# Reshaping a nanobody against PTS glucose transporter subunit IIA

The target is PTS glucose transporter subunit IIA from Bacillota.

Target sequence: MKKIKIYAPVDGVVRKLSYGKDAIFSKKILGDGCVIIPTDDKIYAPVTGKIGAMVDTGHAVGFISEDGVEVLVHIGMDTVNYEKDYFYLEKKVGDYVQAGDVIGHFDLKTLIYDERNVKTPVVIPTKKDKIKINLLKEGPIDLETEIMEIVF

Starting nanobody, numbered sequentially along its chain: QVQLQESGGGLVQAGGSLRLSCAKSGRNASSYDSGWFRQAPGKEREFVAAIFVKLGIINYADSVKGRFTILRDKGMNTAYLQMNSLEPEDTAVYYCAAWDFTFYDTNVEFFWGQGTQVTVSS

The two are predicted to dock like this:
């Protein structure tokens, strides 16, 4: 039995994924996981591995752990038609990261002022593999917090 | 918009197999994501399987992992759901769905088929 820990990619308050109430993430269509309401503006690597995907705006980053687990961090829920740059990443696709490494920051205060939804799904897309994803806690968390574990 | 046409439902004995088909048509049908949902009598419609075309991601509900496989026909705008080791609990109306997920909009519109009945007898 192998266990892989997923760390918080943003400081905030973690809730069950259904709390997000969106059409895709909250229904687990893109994988099981959790949702975080951010309280600080730093973005951290949730696993040791590499950055596998990144959208142009920087609000969504996909990570691939050394064990091949994919973790998607998606900051915000109404990210269409952004008129400003809110995200500033220091890493790029292909970069190796360790859990807890700073990968960038985002302008949380301006997002809140602009009334943007900042809820942050953190999901693990899976294929046919029989893995179990356990949410380890709800409530306040930071970069050192193990928020989920994946059991093979 | 996208139009969806399901086929392949029916009656099958427990332990048996069925393959459902969903043909997509309309503008840009090949770029739409595909998925399957199901609704048993008296229950809410629940997610079964999805294939995100642009992302290259496939996902399954826990209850069907290892038994069901979602497939896509490369030459046609058709998604399939191969259902193996069927159980009476899999009895439901199965709906094909399509949507266009991008990282830029999580409030996507879903397009639905009419549904096809799958009945698994013990």
């Amino acid at each position: 039995m192998k266990k892989i820990k997923i760390y918080a990619p943003v400081d905030g308050v973690v809730r069950k994924l259904s709390y997000g109430k969106d059409a895709i993430f909250s229904k687990k269509i893109l994988g099981d996981g959790c949702v975080i309401i951010p309280t600080d503006d730093k973005i951290y690597a949730p696993v040791t591995g590499k950055i596998g995907a990144m959208v142009d705006t920087g609000h969504a980053v996909g990570f691939i752990s050394e064990d091949g687990v994919e973790v998607l961090v998606h900051i915000g829920m109404d990210t269409v038609n952004y008129e400003k740059d809110y995200f500033y990443l220091e890493k790029k696709v292909g970069d190796y990261v360790q859990a807890g490494d700073v990968i960038g920051h985002f302008d949380l205060k301006t997002l809140i002022y602009d009334e943007r939804n900042v809820k942050t799904p953190v999901v693990i897309p899976t294929k046919k593999d029989k893995i179990k994803i356990n949410l380890l806690k709800e409530g306040p968390i930071d970069l050192e917090t193990e928020i989920m574990e994946i059991v093979f | 918009q996208v139009q969806l046409q399901e086929s392949g439902g029916g009656l099958v004995q427990a332990g048996g197999s069925l393959r459902l088909s969903c043909a997509k048509s309309g503008r840009n049908a090949s770029s739409y994501d595909s998925g399957w949902f199901r609704q048993a009598p008296g229950k809410e419609r629940e997610f079964v399987a999805a294939i995100f075309v642009k992302l290259g991601i496939i996902n399954y509900a826990d209850s069907v992992k290892g038994r069901f496989t979602i497939l896509r026909d490369k030459g046609m705008n058709t998604a399939y759901l191969q259902m193996n080791s069927l159980e009476p609990e899999d009895t439901a109306v199965y709906y094909c769905a399509a949507w266009d997920f991008t990282f830029y909009d999580t409030n996507v519109e879903f397009f639905w088929g009419q549904g096809t009945q799958v009945t698994v007898s013990s």

All structures and outcomes here are computed predictions, not experimental measurements.

## Round 1

Problem: Binder Phe52, in CDR2, rests against target Ile24, Ile29 and Leu30. What does F52K do?

Solution: The variant scores far below the starting design, which remains the template, the best design so far. No reliable pose emerges, perhaps because lysine's charge suits this hydrophobic patch poorly in the starting arrangement.

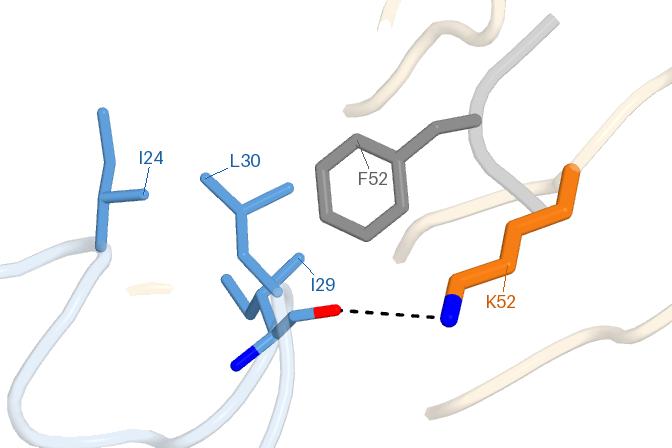
F52K near target Ile24, Ile29 and Leu30, with the old side chain gray, the new one orange and target residues blue. Each close-up shows one of several predicted models, with close polar atoms joined by dashes; only those that persist from model to model count as bonds in the text.

## Round 2

Problem: In CDR2, binder Ile57 contacts target Leu30 and Pro125, while binder Asn59 hydrogen-bonds to the target backbone at Lys28, Ile29 and Thr126. In CDR3, binder Tyr104 and Asp105 both meet target Val80. How does I57M+N59I+Y104L+D105L fare?

Solution: It scores far below the template and cannot be placed with confidence. Isoleucine cannot make asparagine's side-chain hydrogen bonds, though any of the substitutions could be responsible.

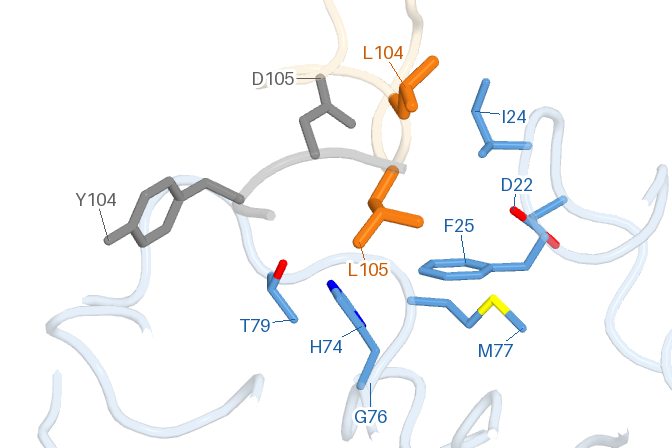
Y104L and D105L laid onto the earlier pose, near target Phe25, His74 and Met77.

## Round 3

Problem: I58Y+N59Y+F103M changes binder Ile58, which grazes target Thr126 and Lys127, and its hydrogen-bonding neighbor Asn59. It also replaces binder Phe103, a CDR3 ring lying on target Val55, Ala60, Leu72 and His74. What follows?

Solution: The design scores far below the template, with no dependable pose. Disturbing both a polar anchor and a hydrophobic contact may be too much.

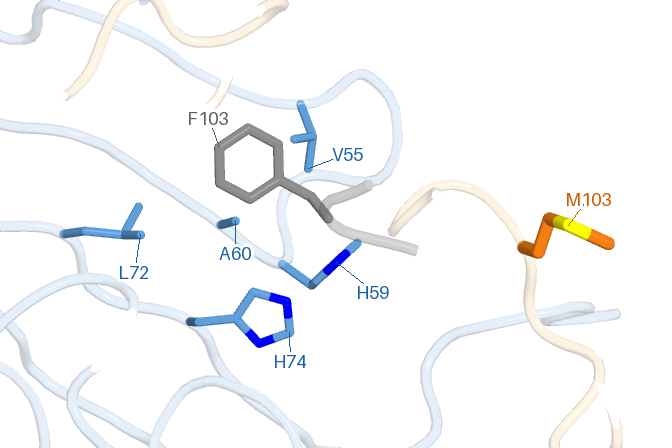
F103M laid onto the earlier pose, near target Val55, Leu72 and His74.

## Round 4

Problem: Binder Phe101, in CDR3, covers target Ile24, Phe25 and Leu30. What happens with F101V?

Solution: This scores far below the template. Valine makes no lasting target contact. Binder Tyr104 now meets target Ile24 and Phe25, while binder Phe103 loses target Val55, suggesting that the loop rearranges around the missing ring.

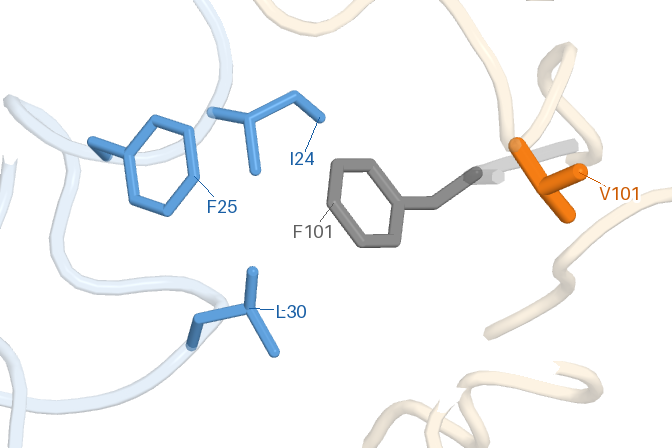
F101V beside target Ile24, Phe25 and Leu30.

## Round 5

Problem: Binder Asn107, in CDR3, only brushes target Asp22, Ala23 and Met77. Does N107P matter?

Solution: Yes, it scores below the template. Proline just skims target Asp22, and binder Phe103 loses its backbone hydrogen bonds to target His59 and His74. Proline's restricted backbone probably alters the loop several residues away.

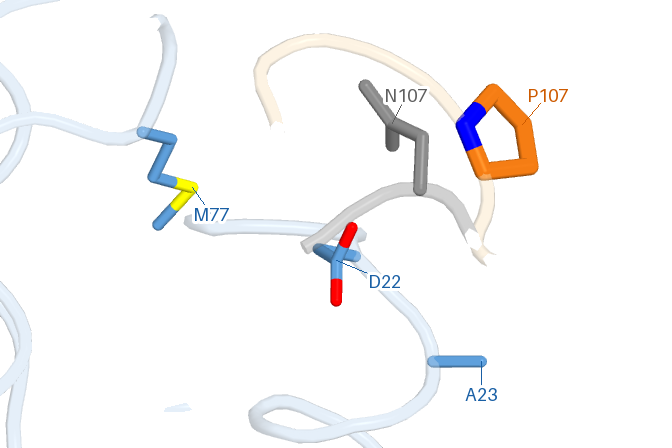
N107P beside target Asp22, Ala23 and Met77.

## Round 6

Problem: Binder Ile58 and Asn59 lie by target Thr126, binder Asp105 touches target Val80, and binder Phe110, in CDR3, leans on target Ile24 and Ile29. What comes of I58H+N59H+D105Y+F110V?

Solution: The combination scores far below the template and yields no convincing complex. Histidine may not reproduce asparagine's hydrogen-bond geometry, but its effect is not isolated.

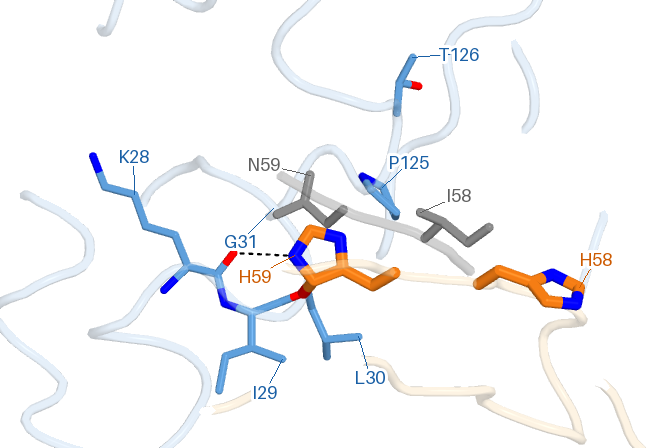
N59H and I58H near target Lys28, Ile29 and Thr126.

## Round 7

Problem: Binder Ser31, in CDR1, has no stable target contact, and binder Ile58 has only glancing ones. Binder Phe52 and Phe101 both cover target Ile24 and Leu30. How does S31R+F52K+I58T+F101V compare?

Solution: It scores above the template and takes its place. The pose shifts: binder Arg31 reaches target Tyr82, binder Lys52 lies against target Leu30, and binder Thr58 and Val101 touch the target only lightly. The unchanged binder Leu55 gains target Ala53, Met54 and Val55, while binder Phe103 leaves Val55.

F52K and F101V each scored far below the template alone. The shifted pose probably accommodates them, though no single substitution can be credited.

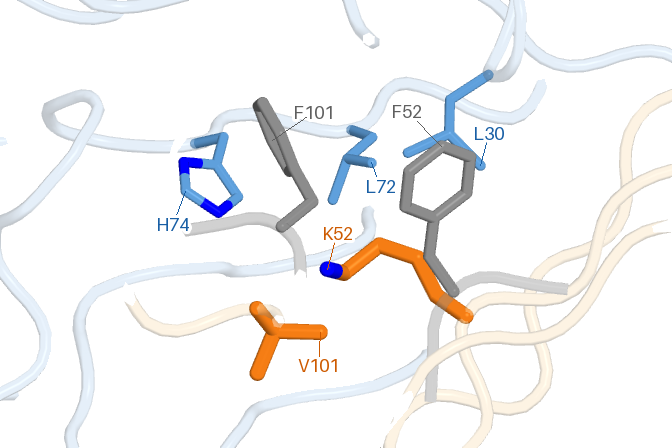
F52K and F101V near target Leu30, Leu72 and His74, with the earlier binder laid onto the variant's pose.

## Round 8

Problem: Binder Leu55, in CDR2, now sits on target Ala53, Met54 and Val55, and binder Thr58 skims target Thr126. Binder Tyr104 contacts target Ile24, Phe25, His74 and Met77. What does L55A+T58F+Y104R do?

Solution: It scores far below the template, leaving the pose uncertain. Shortening one hydrophobic side chain while bringing a charge to another largely nonpolar patch is a plausible cause.

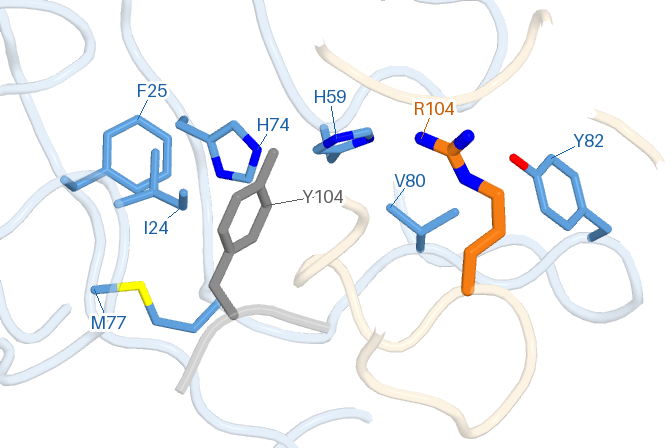
Y104R laid onto the earlier pose, near target Phe25, His74 and Met77.

## Round 9

Problem: L55I+N59I+T102K+F110Y alters binder Leu55, on the target's Ala53 patch, and binder Asn59, still bonded to the target backbone. In CDR3, it replaces binder Thr102, on target Val80, and binder Phe110, on target Ile24 and Ile29. Where does it land?

Solution: The variant scores far below the template and has no trustworthy pose. Losing asparagine's hydrogen bonds is again one suspect among several.

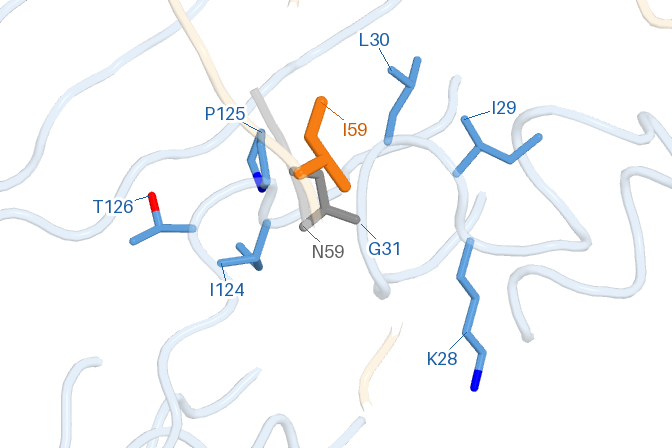
N59I near target Lys28, Ile29 and Thr126.

## Round 10

Problem: Binder Leu55 touches target Ala53, Met54 and Val55. What does L55M do alone?

Solution: Scoring above the template, this variant is carried forward. Methionine keeps those contacts and adds target Ala60, Val61 and Leu72. Its longer, unbranched side chain seems to reach farther across the nonpolar surface of these strands.

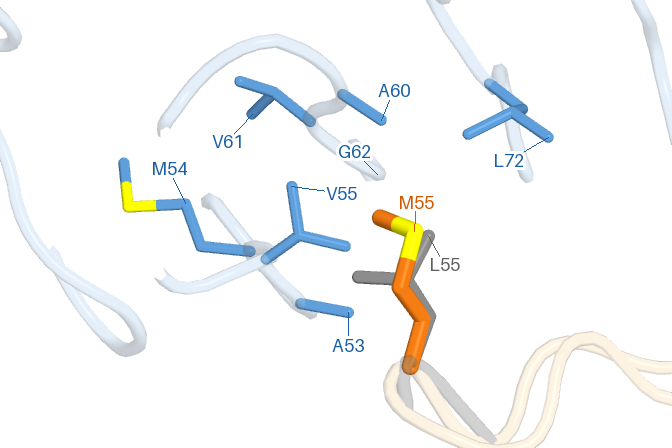
L55M among target Ala53, Met54, Val55, Ala60, Val61 and Leu72.

## Round 11

Problem: In CDR2, binder Ala50 touches target Ile29, and binder Ile57 meets target Glu70, Leu72 and Pro125. In CDR3, binder Trp99 covers target Ile24 and Ile29, and binder Phe103 contacts target Asp78. How does A50L+I57R+W99F+F103N fare?

Solution: It scores far below the template, and no reliable complex is predicted. Leucine may crowd target Ile29 while phenylalanine covers less of it than tryptophan, but the contributions cannot be separated.

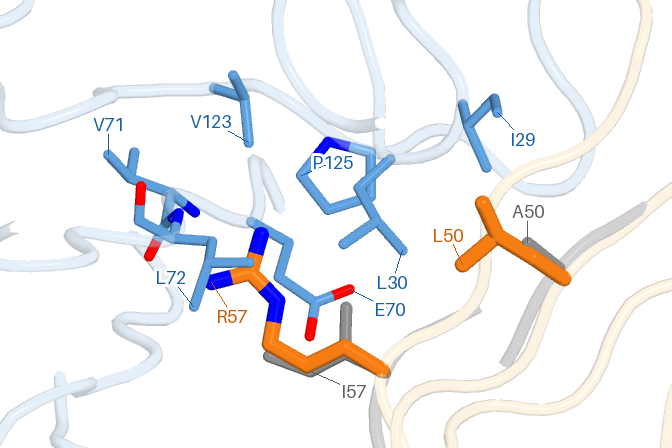
I57R and A50L laid onto the earlier pose, near target Ile29, Glu70 and Pro125.

## Round 12

Problem: Within CDR3, binder Phe103 touches target Asp78, binder Tyr104 spans target Ile24, Phe25, His74 and Met77, and binder Val108 meets target Ala23. What about F103I+Y104L+V108T?

Solution: The design scores about level with the template, which is retained. Isoleucine only grazes the target, and threonine keeps target Ala23. Leucine holds target Phe25 and Met77, including the backbone hydrogen bond to the latter. Neither aromatic ring appears essential in this pose.

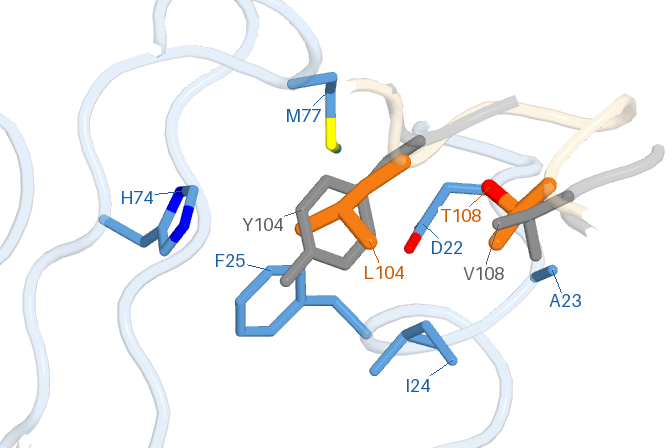
Y104L and V108T near target Ala23, Phe25 and Met77.

## Round 13

Problem: Binder Thr102 rests on target Val80, binder Val108 on target Ala23, and binder Phe110 on target Ile24 and Ile29. What is the effect of T102D+V108K+F110L?

Solution: This set scores above the template and becomes the new one. Binder Asp102 hydrogen-bonds to target His59 and His74 and pairs backbone to backbone with target Thr79 and Val80. Binder Lys108 meets target Asp78, and binder Leu110 covers target Ala23 and Ile24. Elsewhere, binder Lys52 gains a hydrogen bond to target His74.

A carboxylate suits histidine donors, and lysine complements an acidic neighbor. Better polar matching may therefore explain the gain, which belongs to the whole set.

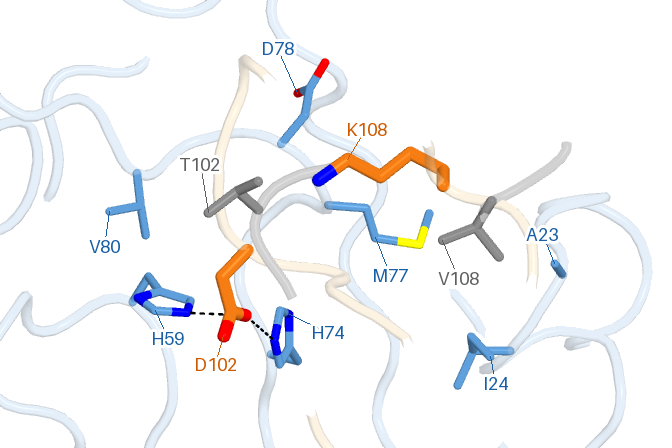
T102D and V108K near target His59, His74, Asp78 and Val80.

## Round 14

Problem: Binder Arg31 now hydrogen-bonds to target Tyr82. Does R31N change anything?

Solution: It scores about the same, so arginine stays. Asparagine hardly reaches target Tyr82, suggesting that this hydrogen bond adds little to predicted binding.

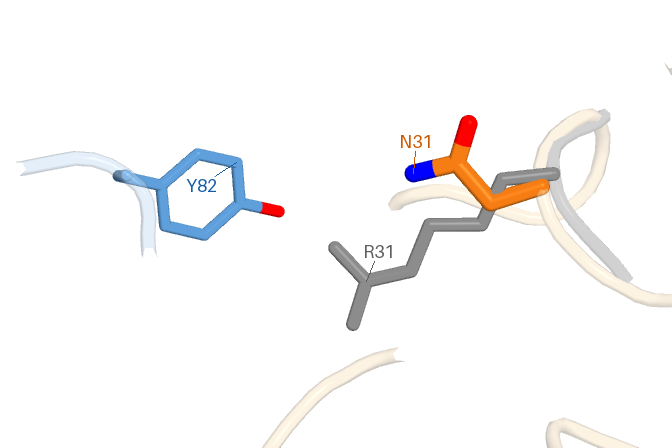
R31N beside target Tyr82.

## Round 15

Problem: Binder Asn59 bonds to the target backbone at Lys28, Ile29 and Thr126. In CDR3, binder Phe103 now lies on target Val80 and Tyr82, and binder Glu109 brushes target Ala23. How does N59S+F103L+E109L compare?

Solution: The variant scores far below the template, with its placement unresolved. Serine is polar but may be too short to bridge the same backbone groups. The other substitutions could also contribute.

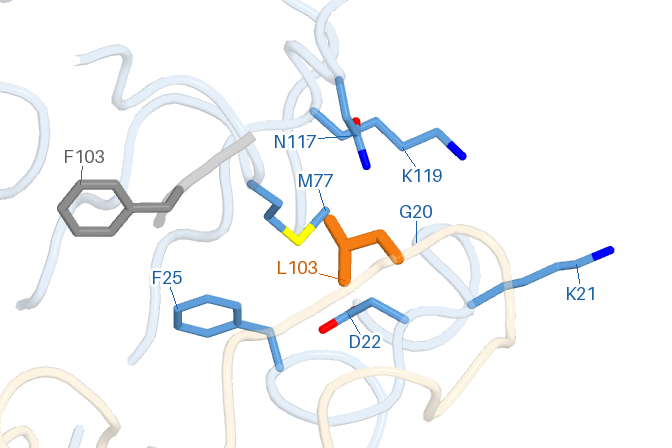
F103L laid onto the earlier pose, near target Asp22, Phe25 and Met77.

## Round 16

Problem: Binder Thr58 skims target Pro125 through Lys127, and binder Val101 now contacts target Ile24 and Phe25. Binder Tyr104 touches target Asn81 and Arg116 and shares a backbone hydrogen bond with target Val80. What does T58S+V101W+Y104N bring?

Solution: It scores roughly even with the template and is not adopted. Serine stays peripheral, and asparagine keeps tyrosine's contacts while adding target Asp78. Tryptophan extends to target Asp22, Ala23 and Met77. The contacts do not explain why this wider coverage brings no gain.

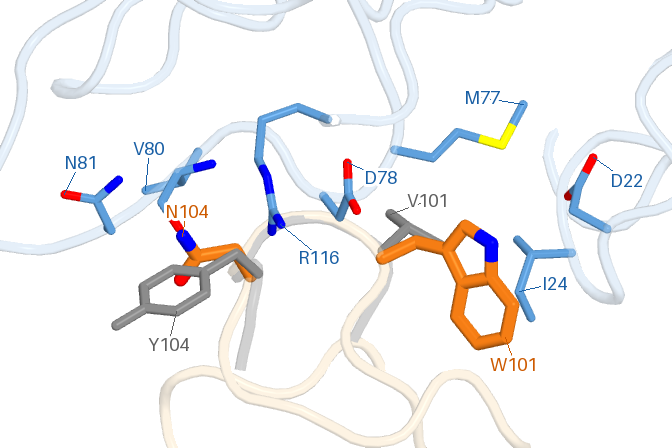
V101W and Y104N near target Ile24, Met77, Val80 and Asn81.

## Round 17

Problem: Binder Leu110 lies against target Ala23 and Ile24. What happens with L110I?

Solution: The two designs score about alike, and leucine is kept. Isoleucine loses target Ala23 but holds Ile24, so the exact branching seems to matter little here.

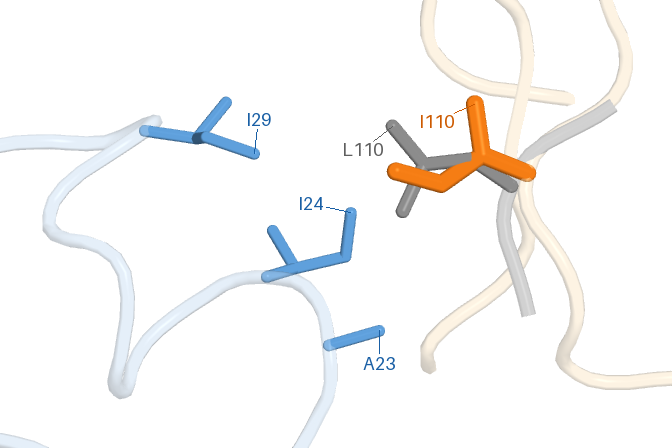
L110I near target Ala23, Ile24 and Ile29.

## Round 18

Problem: Binder Ile57 contacts target Ala53, Glu70 and Pro125. Binder Val101, Leu110 and, more loosely, Glu109 line the target loop from Ala23 to Phe25. How does I57L+V101M+E109T+L110R fare?

Solution: It scores far below the template, without a credible pose. Arginine's charge beside target Ile24 is a possible cause, though it is not tested alone.

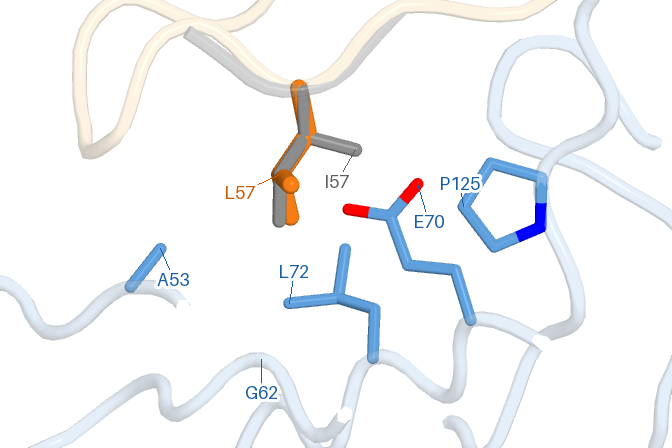
I57L laid onto the earlier pose, near target Ala53, Glu70 and Pro125.

## The final design

The best design is the template from round 13, which scores far above the start and has a confidently predicted interface. It carries S31R+F52K+L55M+I58T+F101V+T102D+V108K+F110L.

Final sequence: QVQLQESGGGLVQAGGSLRLSCAKSGRNASRYDSGWFRQAPGKEREFVAAIKVKMGITNYADSVKGRFTILRDKGMNTAYLQMNSLEPEDTAVYYCAAWDVDFYDTNKELFWGQGTQVTVSS

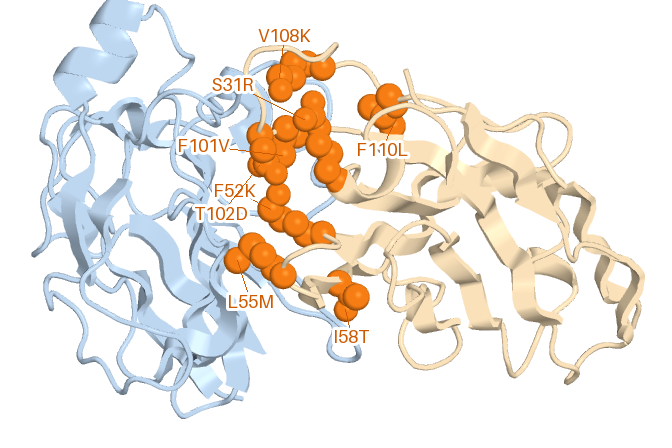
The final complex, with the target pale blue, the binder pale orange and side chains that differ from the start as orange spheres.

## What this target wants from a binder

The predictions favor hydrophobic cover in two places. On the target surface around Ala53, Ala60 and Leu72, they favor a long, flexible methionine at binder position 55, the only gain traced to a single substitution, with binder Ile57 alongside. On the target loop bearing Ile24, Phe25 and Ile29, they favor nonpolar side chains, supplied by binder Phe37, Phe47, Ala50, Trp99, Val101 and either leucine or isoleucine at 110.

They also favor well-placed polar groups. Binder Asn59 bridges the backbones of two target loops, and every variant replacing it scores far below its template, although none changes it alone. Binder Asp102 and Lys52 engage the target's histidines, and binder Lys108 sits by target Asp78, each adopted as part of a set. Binder positions 31 and 104 look more tolerant, the latter perhaps because it hydrogen-bonds through its backbone.

The predictions argue against proline at binder position 107 and, less certainly, against losing binder Asn59 or putting arginine on the hydrophobic patches. They also disfavor removing either of binder Phe52 and Phe101 alone from the starting design by F52K or F101V: those substitutions are favored only within the combination that shifts the pose.